# Designing a three-helix minibinder against a glyoxalase-superfamily protein

## The target and its site

The target was a Glyoxalase/Bleomycin resistance/Dioxygenase superfamily protein, possibly a single domain of a longer chain. Proteins of this superfamily are typically built from paired βαβββ modules.

Target sequence: MSSKTNKIFVNLPVENLDRSVEFFTQLGYTFNPQFTDENATCMIISESIFAMLLVKPYFKGFTKKEIPNTTTDSEVIVALSADTRATVDELVDNAIKAGAKITNEPSDLGFMYSRSFQDLDGHLWEIVYMDESTVDEG

The binder was an 82-residue minibinder with three helices.

Starting binder sequence: SRRRANLSPAERAEVDEIIPALWAIPFRYGKVPSDEMKRLFHELGDRVKAAARRGDFAGQRRIIEIYRARMDRVSAEYRANQ

In silico complex, binder last:
């Protein structure tokens, strides 16, 4: 309503672009070929939600700060909504099959359900379902 | 109670504000590892749903504020006892 921003592009450094593309393809994501080369690709998460995957040397060109060591340091947690509990399980199960690590037990809070994983570059992801009918269906 | 398809524009605007407020709660409180916090989440869901059945969307805002205050206290107690 008041915000004019309607897209998000999360920029994530990766060690190996082809490996990351293969991983996220197994989760069911696709990529925009017009923004893809040896240094970068654009992962399409949804119509308005994107992740730019950038090899570390290229990513370093955009900042004077150090890229954190994700084996010892947290950076951010990217949380994505899912429309059903089954979708939460499908995405996370596919991530684990593709080589992600489980980071937490599933969280079942009644009208909310979430699971988490750490991807191949140590980036932290949460997939969250909320039953929105709780608010308007009675 | 009112169904989703029959909401007035004013009621739709209320729901559109309540949904994001409710989405914020698990990210703020859901990692507190206590049975009391889990119970508060279940109660919150039940009471918000009951208010929806009555068409009481202003009541949903009050319920959310009450449970946020309770969850703040549980979170503070957890942190103090670590």
């Amino acid at each position: 309503m008041s915000s004019k921003t309607n897209k998000i592009f999360v920029n994530l450094p990766v060690e190996n672009l082809d490996r990351s593309v293969e991983f996220f393809t197994q989760l069911g994501y696709t990529f925009n070929p017009q923004f893809t080369d040896e240094n970068a690709t654009c992962m399409i998460i949804s119509e308005s939600i994107f992740a730019m995957l950038l090899v570390k040397p290229y990513f370093k060109g955009f900042t004077k700060k150090e890229i954190p060591n994700t084996t010892t340091d947290s950076e951010v947690i990217v949380a994505l909504s899912a429309d059903t509990r089954a979708t939460v399980d499908e995405l996370v199960d596919n991530a684990i099959k593709a080589g992600a690590k489980i980071t937490n037990e599933p969280s079942d809070l009644g009208f909310m359900y979430s699971r988490s994983f750490q991807d191949l570059d140590g980036h932290l992801w949460e997939i969250v379902y909320m039953d929105e009918s709780t608010v308007d269906e009675g | 109670s009112r169904r989703r398809a029959n909401l007035s524009p004013a009621e739709r605007a209320e729901v559109d504000e309540i949904i994001p407020a409710l989405w914020a709660i698990p990210f703020r409180y859901g990692k507190v590892p206590s049975d009391e916090m889990k119970r508060l989440f279940h109660e919150l869901g039940d009471r918000v749903k009951a208010a929806a059945r009555r068409g009481d969307f202003a009541g949903q805002r009050r319920i959310i504020e009450i449970y946020r205050a309770r969850m703040d206290r549980v979170s503070a107690e957890y942190r103090a006892n670590q």

Every structure and every outcome described here was computed, not measured, so whether any of these designs binds in reality is unknown.

The site had three parts. Target strands offered a mostly nonpolar face containing Ala79, Met112, Val128 and Met130, with polar Ser114 and acidic Glu126 among them. A loop, Asp108 to Phe111, presented Leu109 and Phe111. The C-terminal segment, Asp131 to Gly138, combined Val135 with the acidic residues Asp131, Glu132, Asp136 and Glu137. In the starting model, binder helix 1 lay over the strands, helix 2 ran between the loop and the C-terminal segment, and the binder's N-terminal loop sat near Asp136.

## Helix 2 between the loop and the C-terminal segment

The first mutant was His42Tyr/Ala52Ser/Arg79Tyr. On the binder, His42 packed against target Leu109, Ala52 sat beside the C-terminal segment with little real contact, and Arg79 on helix 3 touched nothing. Predicted affinity rose clearly, and this mutant became the baseline. Tyr42 now reached Gly110 as well as Leu109, and the Ser52 side chain hydrogen-bonded to the backbone of Val135 and Glu137. A small polar side chain probably suited that exposed backbone better than alanine, though the three substitutions were not separated.

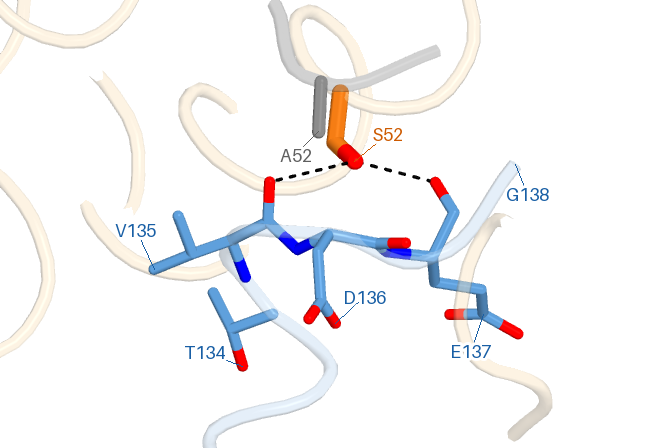
Close-up of Ala52Ser with target residues Thr134, Val135, Asp136, Glu137 and Gly138; the old side chain is gray, the new one orange and the target's residues blue. Dashes in these pictures mark polar contacts in a single prediction; the text counts only contacts that most of the models share.

## Helix 1 across the strands

Next came Val15Ala/Pro26Tyr/Asp72Glu, built on that baseline. Val15 packed on Val135 and Asp136, Pro26 only on Met112, and Asp72 had no target contact. The mutant scored far above the baseline and replaced it. Ala15 gave up most of its predecessor's contact, whereas Tyr26 packed on Leu109, Met112, Glu126 and Val128 and hydrogen-bonded to Ser114 and Glu126. The likely benefit was an aromatic ring with a polar hydroxyl in a patch that is itself part greasy, part polar. That remains an inference, since the substitutions came together.

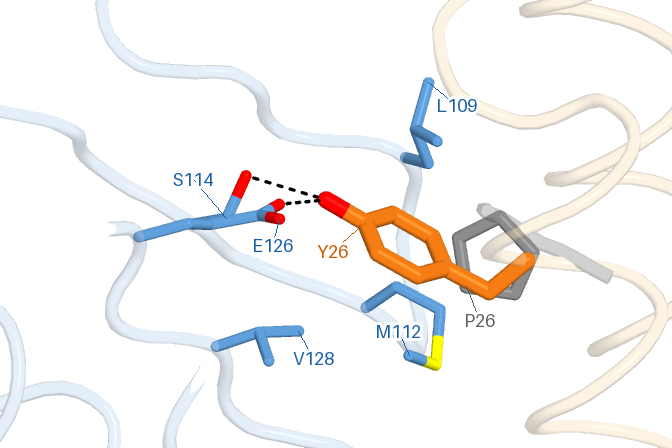
Close-up of Pro26Tyr with target residues Leu109, Met112, Ser114, Glu126 and Val128.

## The hydrophobic loop and the helix 2 lysine

Phe41Leu was tested alone. Phe41, on helix 2, packed on target Leu109 and Phe111. The mutant was predicted to bind much more weakly, and the baseline stayed. Leu41 kept Leu109 but lost Phe111, and neighboring Leu44 lost Phe111 too. Leucine's smaller, non-aromatic side chain probably filled this part of the site less well.

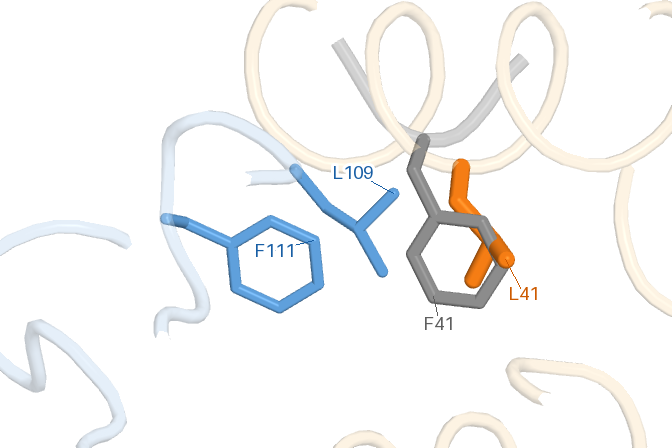
Close-up of Phe41Leu with target residues Leu109 and Phe111.

The following mutant, Ala15Asn/Lys49Pro/Arg53Lys, changed both long helices. Ala15 lay near Val135 and Arg53 near Glu137, each with slight contact. Lys49 did more: it packed on Thr134, paired with it backbone to backbone, and formed a salt bridge with Glu137. The mutant was inferior by the score, and the baseline was kept. Pro49 still packed on Thr134 but had neither the backbone hydrogen bond nor the salt bridge, Asn15 added little, and Lys53 made no steady contact. Loss of the positive charge at 49 may have contributed, but the substitutions were not tested apart.

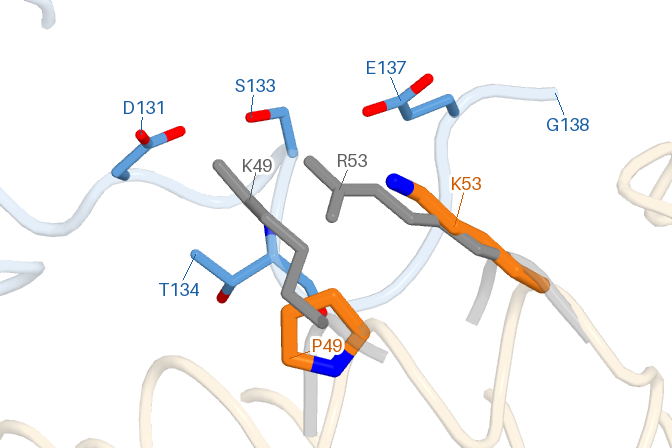
Close-up of Lys49Pro and Arg53Lys with target residues Asp131, Ser133, Thr134, Glu137 and Gly138.

## The N-terminal loop and the acidic tail

Arg4Lys/Phe41Gln/Gln60Arg touched three regions at once. Arg4 packed on Asp136, Phe41 on Leu109 and Phe111, and the Gln60 side chain hydrogen-bonded to the backbone of Val135. Predicted affinity fell, leaving the baseline in place. Lys4 held Asp136 and formed a salt bridge with it, so contacts at that position did not account for the loss. Gln41 no longer packed on Phe111, and Arg60 lost the hydrogen bond. A polar side chain at 41 was probably a poor match for the hydrophobic loop, although Gln60Arg may also have mattered.

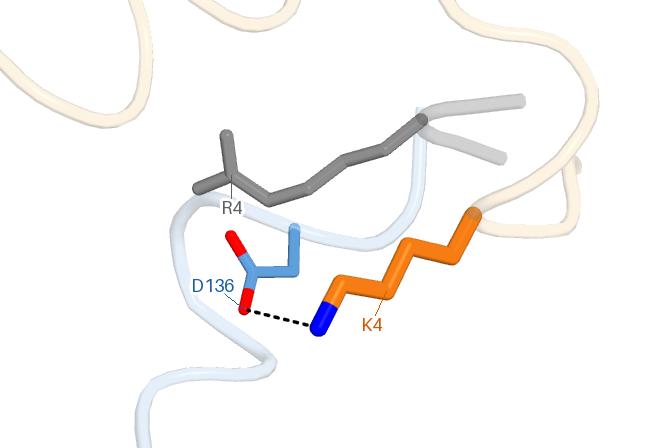
Close-up of Arg4Lys, with the old binder laid onto the new pose, beside target residue Asp136.

In Arg2Tyr/Arg3Ile/Gly45Asn, the two arginines hovered near the acidic tail without firm contact, and Gly45 on helix 2 lay near Phe111 and Thr134. This mutant scored far below the baseline, which was retained. Asn45 actually gained packing on Phe111 and Thr134 and a hydrogen bond to Thr134. Elsewhere, Arg4 lost its packing on Asp136 and Leu44 its packing on Phe111. Local contacts at 45 therefore did not explain the result, and the substitution responsible could not be identified.

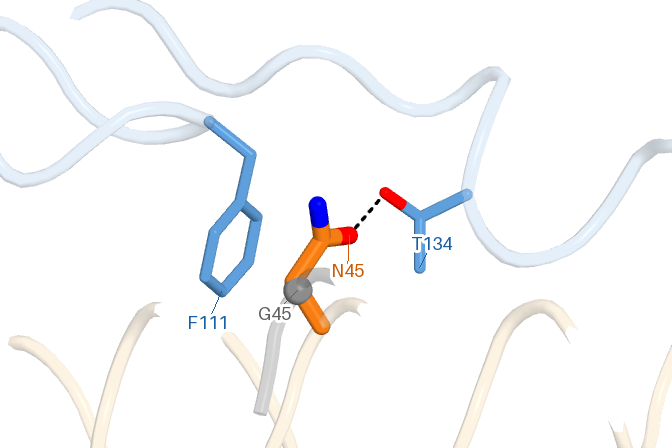
Close-up of Gly45Asn with target residues Phe111 and Thr134.

Arg3Gln then examined one of those arginines alone; Arg3 lay loosely near Asp136 and Gly138. The mutant scored level with the baseline and was not carried forward. Gln3 made no steady contact, while binder Ser1 gained a hydrogen bond to Asp136. The original contact was probably too slight for its loss to matter much.

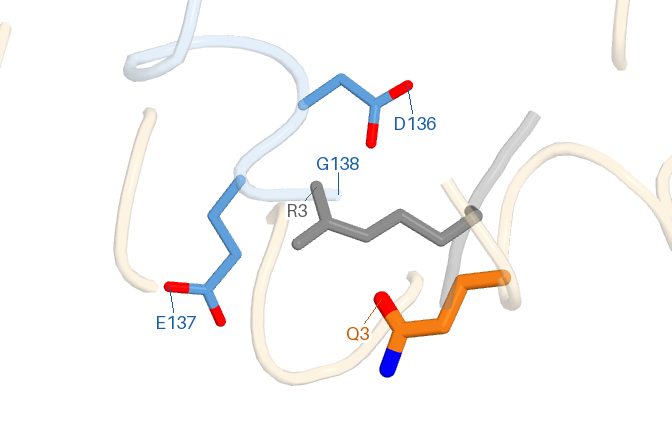
Close-up of Arg3Gln with target residues Asp136, Glu137 and Gly138.

## Aromatic and aliphatic positions on helix 1

Tyr26Trp/Phe27Tyr/Phe57Leu altered three aromatic residues. Tyr26 had the broad packing and hydrogen bonds described above, Phe27 packed on Ala79, and Phe57 on helix 3 sat loosely near Val135 and Asp136. The mutant was predicted to bind more weakly than the baseline, which stood. Trp26 kept Met112, Glu126 and Val128 but lost Leu109 and the hydrogen bonds, and Tyr27 lost Ala79. Size alone evidently did not replace tyrosine's mix of contacts, though the other substitutions may have shared in the loss.

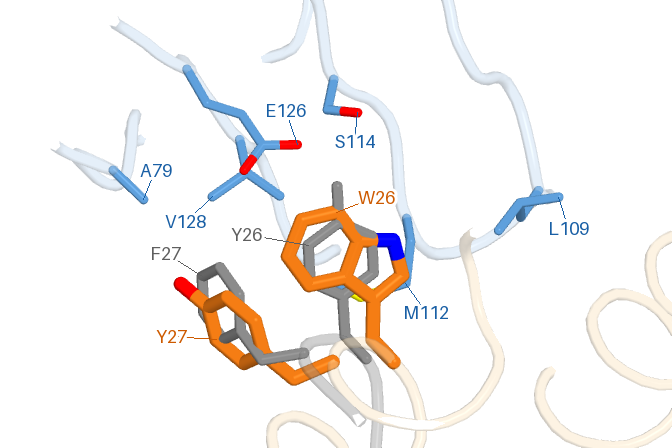
Close-up of Tyr26Trp and Phe27Tyr with target residues Ala79, Leu109, Met112, Ser114, Glu126 and Val128.

With Ile19Val/Arg53Asn/Phe57Tyr, the starting contacts were Ile19 on Met130, Glu132 and Val135, and only loose ones for Arg53 and Phe57. No meaningful change in predicted affinity followed, and the baseline remained. Val19 kept Glu132 and Val135 but not Met130, Asn53 stayed near Glu137, and Tyr57 hydrogen-bonded to Asp136. Valine is similar to isoleucine in character, which may be why so little changed.

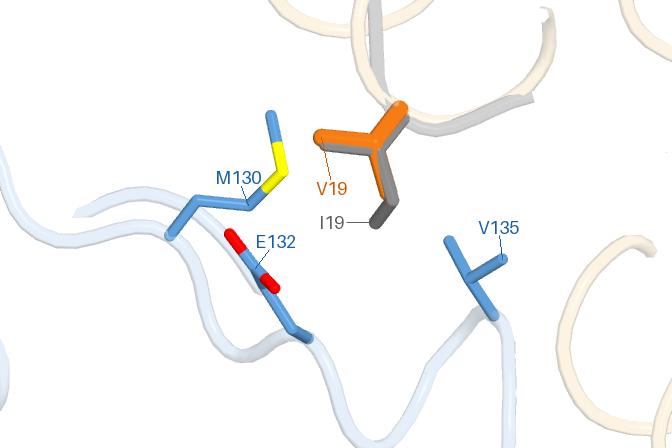
Close-up of Ile19Val with target residues Met130, Glu132 and Val135.

Arg4Lys/Leu22Phe/Lys31Ile removed a charged contact at each end of the interface. Arg4 packed on Asp136, Leu22 on Phe111 and Met130, and Lys31 formed a salt bridge with Glu126. The predicted loss was large, and the baseline was unchanged. Phe22 extended its packing to Thr134 and Val135, but Lys4 made no steady contact and Ile31 could not replace the salt bridge. Leaving Glu126 without its positive partner probably hurt, though the share of each substitution is unknown.

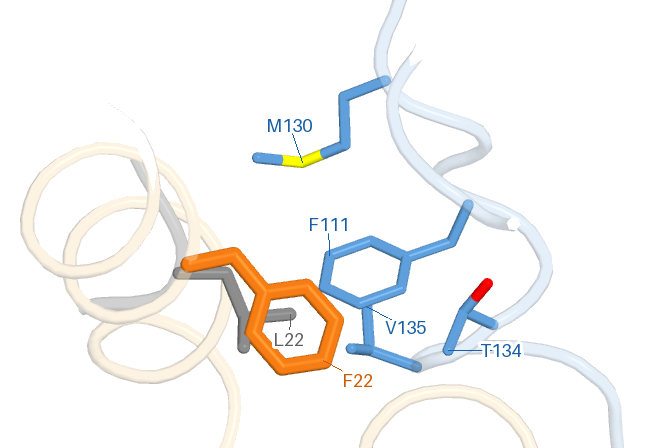
Close-up of Leu22Phe with target residues Phe111, Met130, Thr134 and Val135.

## Charge along helix 2 and the N-terminal loop

Phe41Leu/Tyr42Glu/Lys49Glu put two acids on helix 2. Phe41 packed on Leu109 and Phe111; Tyr42 packed on Leu109 and Gly110 and hydrogen-bonded to Asp108; Lys49 had its salt bridge to Glu137 and its contacts with Thr134. Predicted affinity dropped sharply, so the baseline was kept. Leu41 again lost Phe111, Glu42 kept only Leu109, and Glu49 kept only packing on Thr134. Negative charge near Asp108, Asp131 and Glu137 was probably unfavorable, in addition to the loss already seen with Phe41Leu alone.

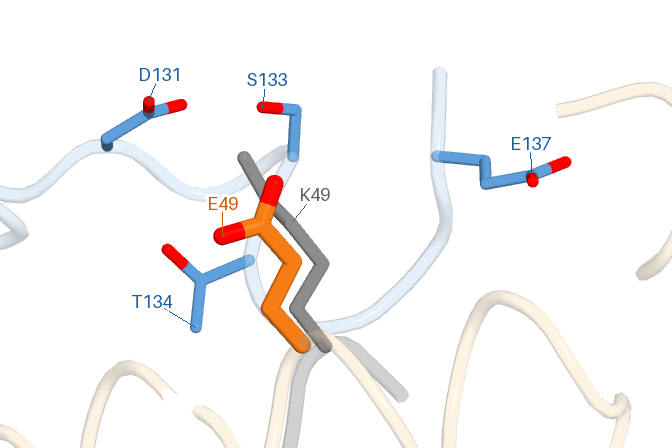
Close-up of Lys49Glu with target residues Asp131, Ser133, Thr134 and Glu137.

Ser1Leu/Arg4Asn/Ile19Asn replaced Ser1, loosely near Gly138; Arg4, packed on Asp136; and Ile19, packed on Met130, Glu132 and Val135. The result was inferior by the score, and the baseline held. Leu1 and Asn4 had no steady contact. Asn19 hydrogen-bonded to Glu132 but packed only on Val135. Exchanging a greasy side chain for a polar one probably cost packing here, with the loss of Arg4's charge a further possible factor.

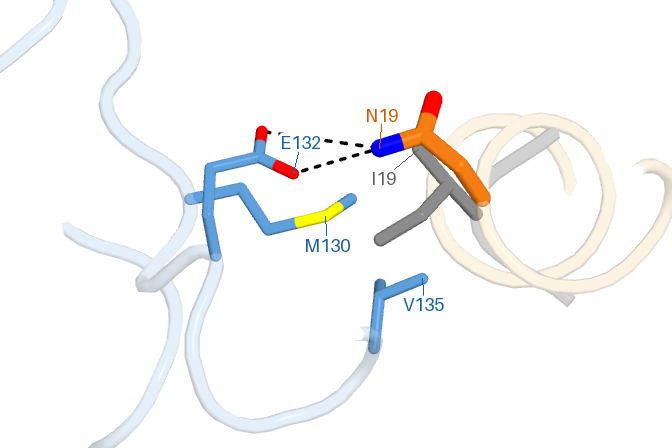
Close-up of Ile19Asn with target residues Met130, Glu132 and Val135.

## A helix 1 position facing away from the target

Pro20Asp was a lone substitution at a helix 1 residue with no target contact. It was superior to the baseline by a clear margin and became the new one. Asp20 also touched nothing on the target. Other binder residues shifted: Arg4 packed on Glu132, Ala5 paired backbone to backbone with Asp136, and Lys49 added a salt bridge with Asp131, while Ile19 lost Met130. The direct contacts do not explain the gain; since proline often fits poorly within a helix, a steadier helix 1 is one possible reason.

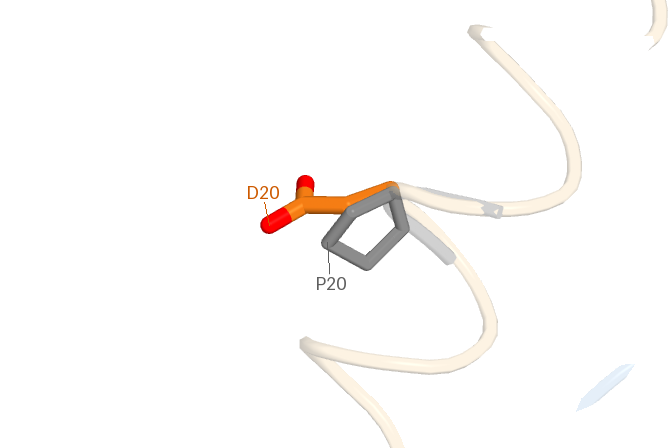
Close-up of Pro20Asp, where no target residue is close enough to be drawn.

## The main contacts revisited

Ile19Arg/Tyr26Trp/Phe41Val was built on the Pro20Asp baseline. Ile19 now packed on Glu132 and Val135, while Tyr26 and Phe41 had their established contacts. The mutant scored below the baseline, which stayed. Arg19 gained salt bridges with Glu132 and Asp136, Trp26 kept its hydrogen bond to Glu126 but not Ser114, and Val41 still packed on Leu109 and Phe111. Arg4, however, lost its salt bridge with Asp136. The added charge pairing at 19 was not enough to offset the rest, and contacts alone do not show which substitution cost most.

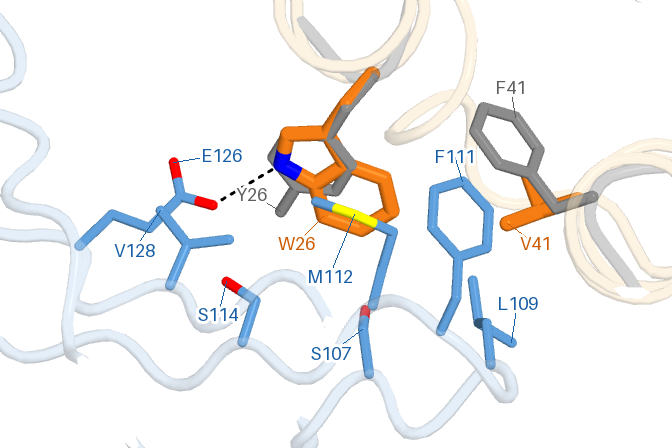
Close-up of Tyr26Trp and Phe41Val with target residues Ser107, Leu109, Phe111, Met112, Ser114, Glu126 and Val128.

Leu7Met/Phe41Tyr/Lys49Met followed. Leu7 lay loosely near Asp136, Phe41 packed on the hydrophobic loop, and Lys49 held salt bridges with Asp131 and Glu137. This mutant, too, was predicted to bind more weakly, and the baseline was retained. Met7 packed on Asp136 and Tyr41 kept Leu109 and Phe111. Met49 preserved the packing and backbone hydrogen bond with Thr134 but, being uncharged, lost both salt bridges, a probable contributor to the fall.

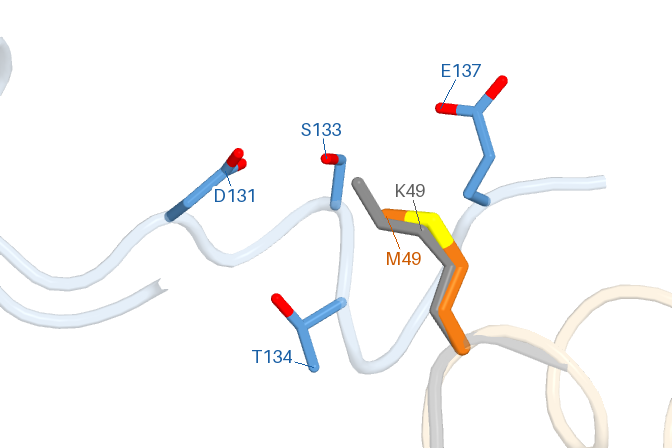
Close-up of Lys49Met with target residues Asp131, Ser133, Thr134 and Glu137.

Arg2Tyr was then tried alone, at a residue with no steady target contact. Its score was practically the same as the baseline's, and it was not adopted. Tyr2 also made no steady contact. Arg4 moved its packing from Glu132 to Glu137 and lost its salt bridge with Asp136, yet the score barely responded; the contacts do not explain why.

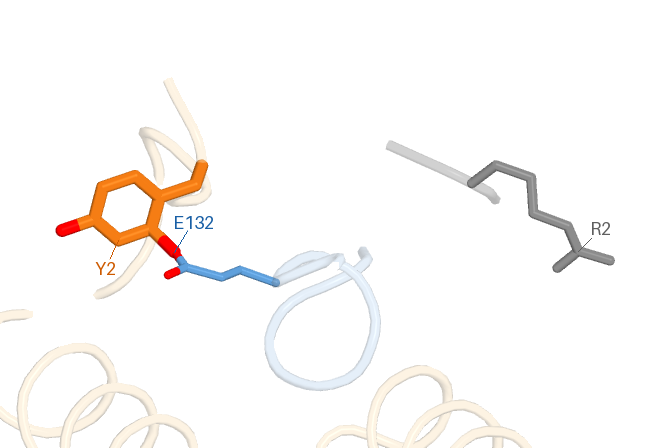
Close-up of Arg2Tyr, with the old binder laid onto the new pose, beside target residue Glu132.

## The best design and what this target wants

The best design overall was the Pro20Asp mutant, which also carried Val15Ala, Pro26Tyr, His42Tyr, Ala52Ser, Asp72Glu and Arg79Tyr. It scored far above the starting binder.

Best binder sequence: SRRRANLSPAERAEADEIIDALWAIYFRYGKVPSDEMKRLFYELGDRVKAASRRGDFAGQRRIIEIYRARMERVSAEYYANQ

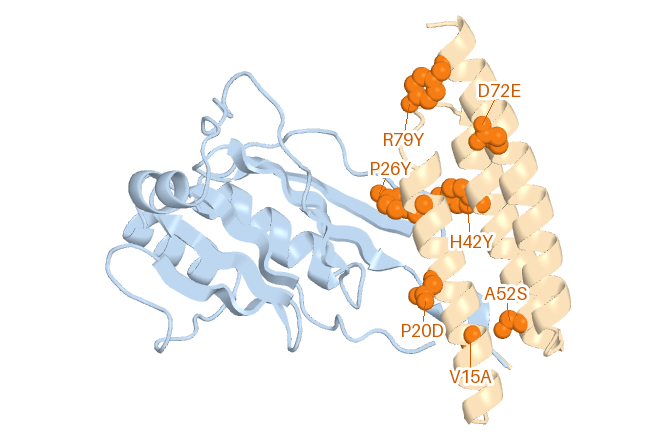
The whole final complex, with the target pale blue, the binder pale orange and the side chains that differ from the start shown as orange spheres.

The predictions favor a large aromatic residue at binder position 41, against target Leu109 and Phe111. Phenylalanine is the best supported: leucine alone brought a large predicted loss, and glutamine, valine and tyrosine appeared only in weaker mutants, each alongside other changes. At position 26 they favor tyrosine, which both packs and hydrogen-bonds around Ser114 and Glu126; tryptophan was twice part of a weaker mutant.

Position 49 appears to want lysine, facing Asp131 and Glu137. Proline, glutamate and methionine all came with predicted losses, though never alone. Lysine at 31, opposite Glu126, deserves the same caution. Near the acidic tail, arginine at 4 is the safer choice, but its contacts shifted without a consistent effect on the score.

Position 19 seems to suit a branched aliphatic residue: valine was tolerated, while asparagine and arginine occurred in weaker mutants. Serine at 52 and glutamine at 60 are reasonable for reaching the backbone of the C-terminal segment, though neither was isolated. Positions 2 and 3 tolerated single changes, so they offer little leverage. Glycine at 45 is best left alone until Gly45Asn is tested by itself.

Above all, the predictions advise against shrinking the aromatic at 41 and against placing acids beside the target's own. They also suggest looking beyond direct contacts, since Pro20Asp brought a clear predicted gain without touching the target.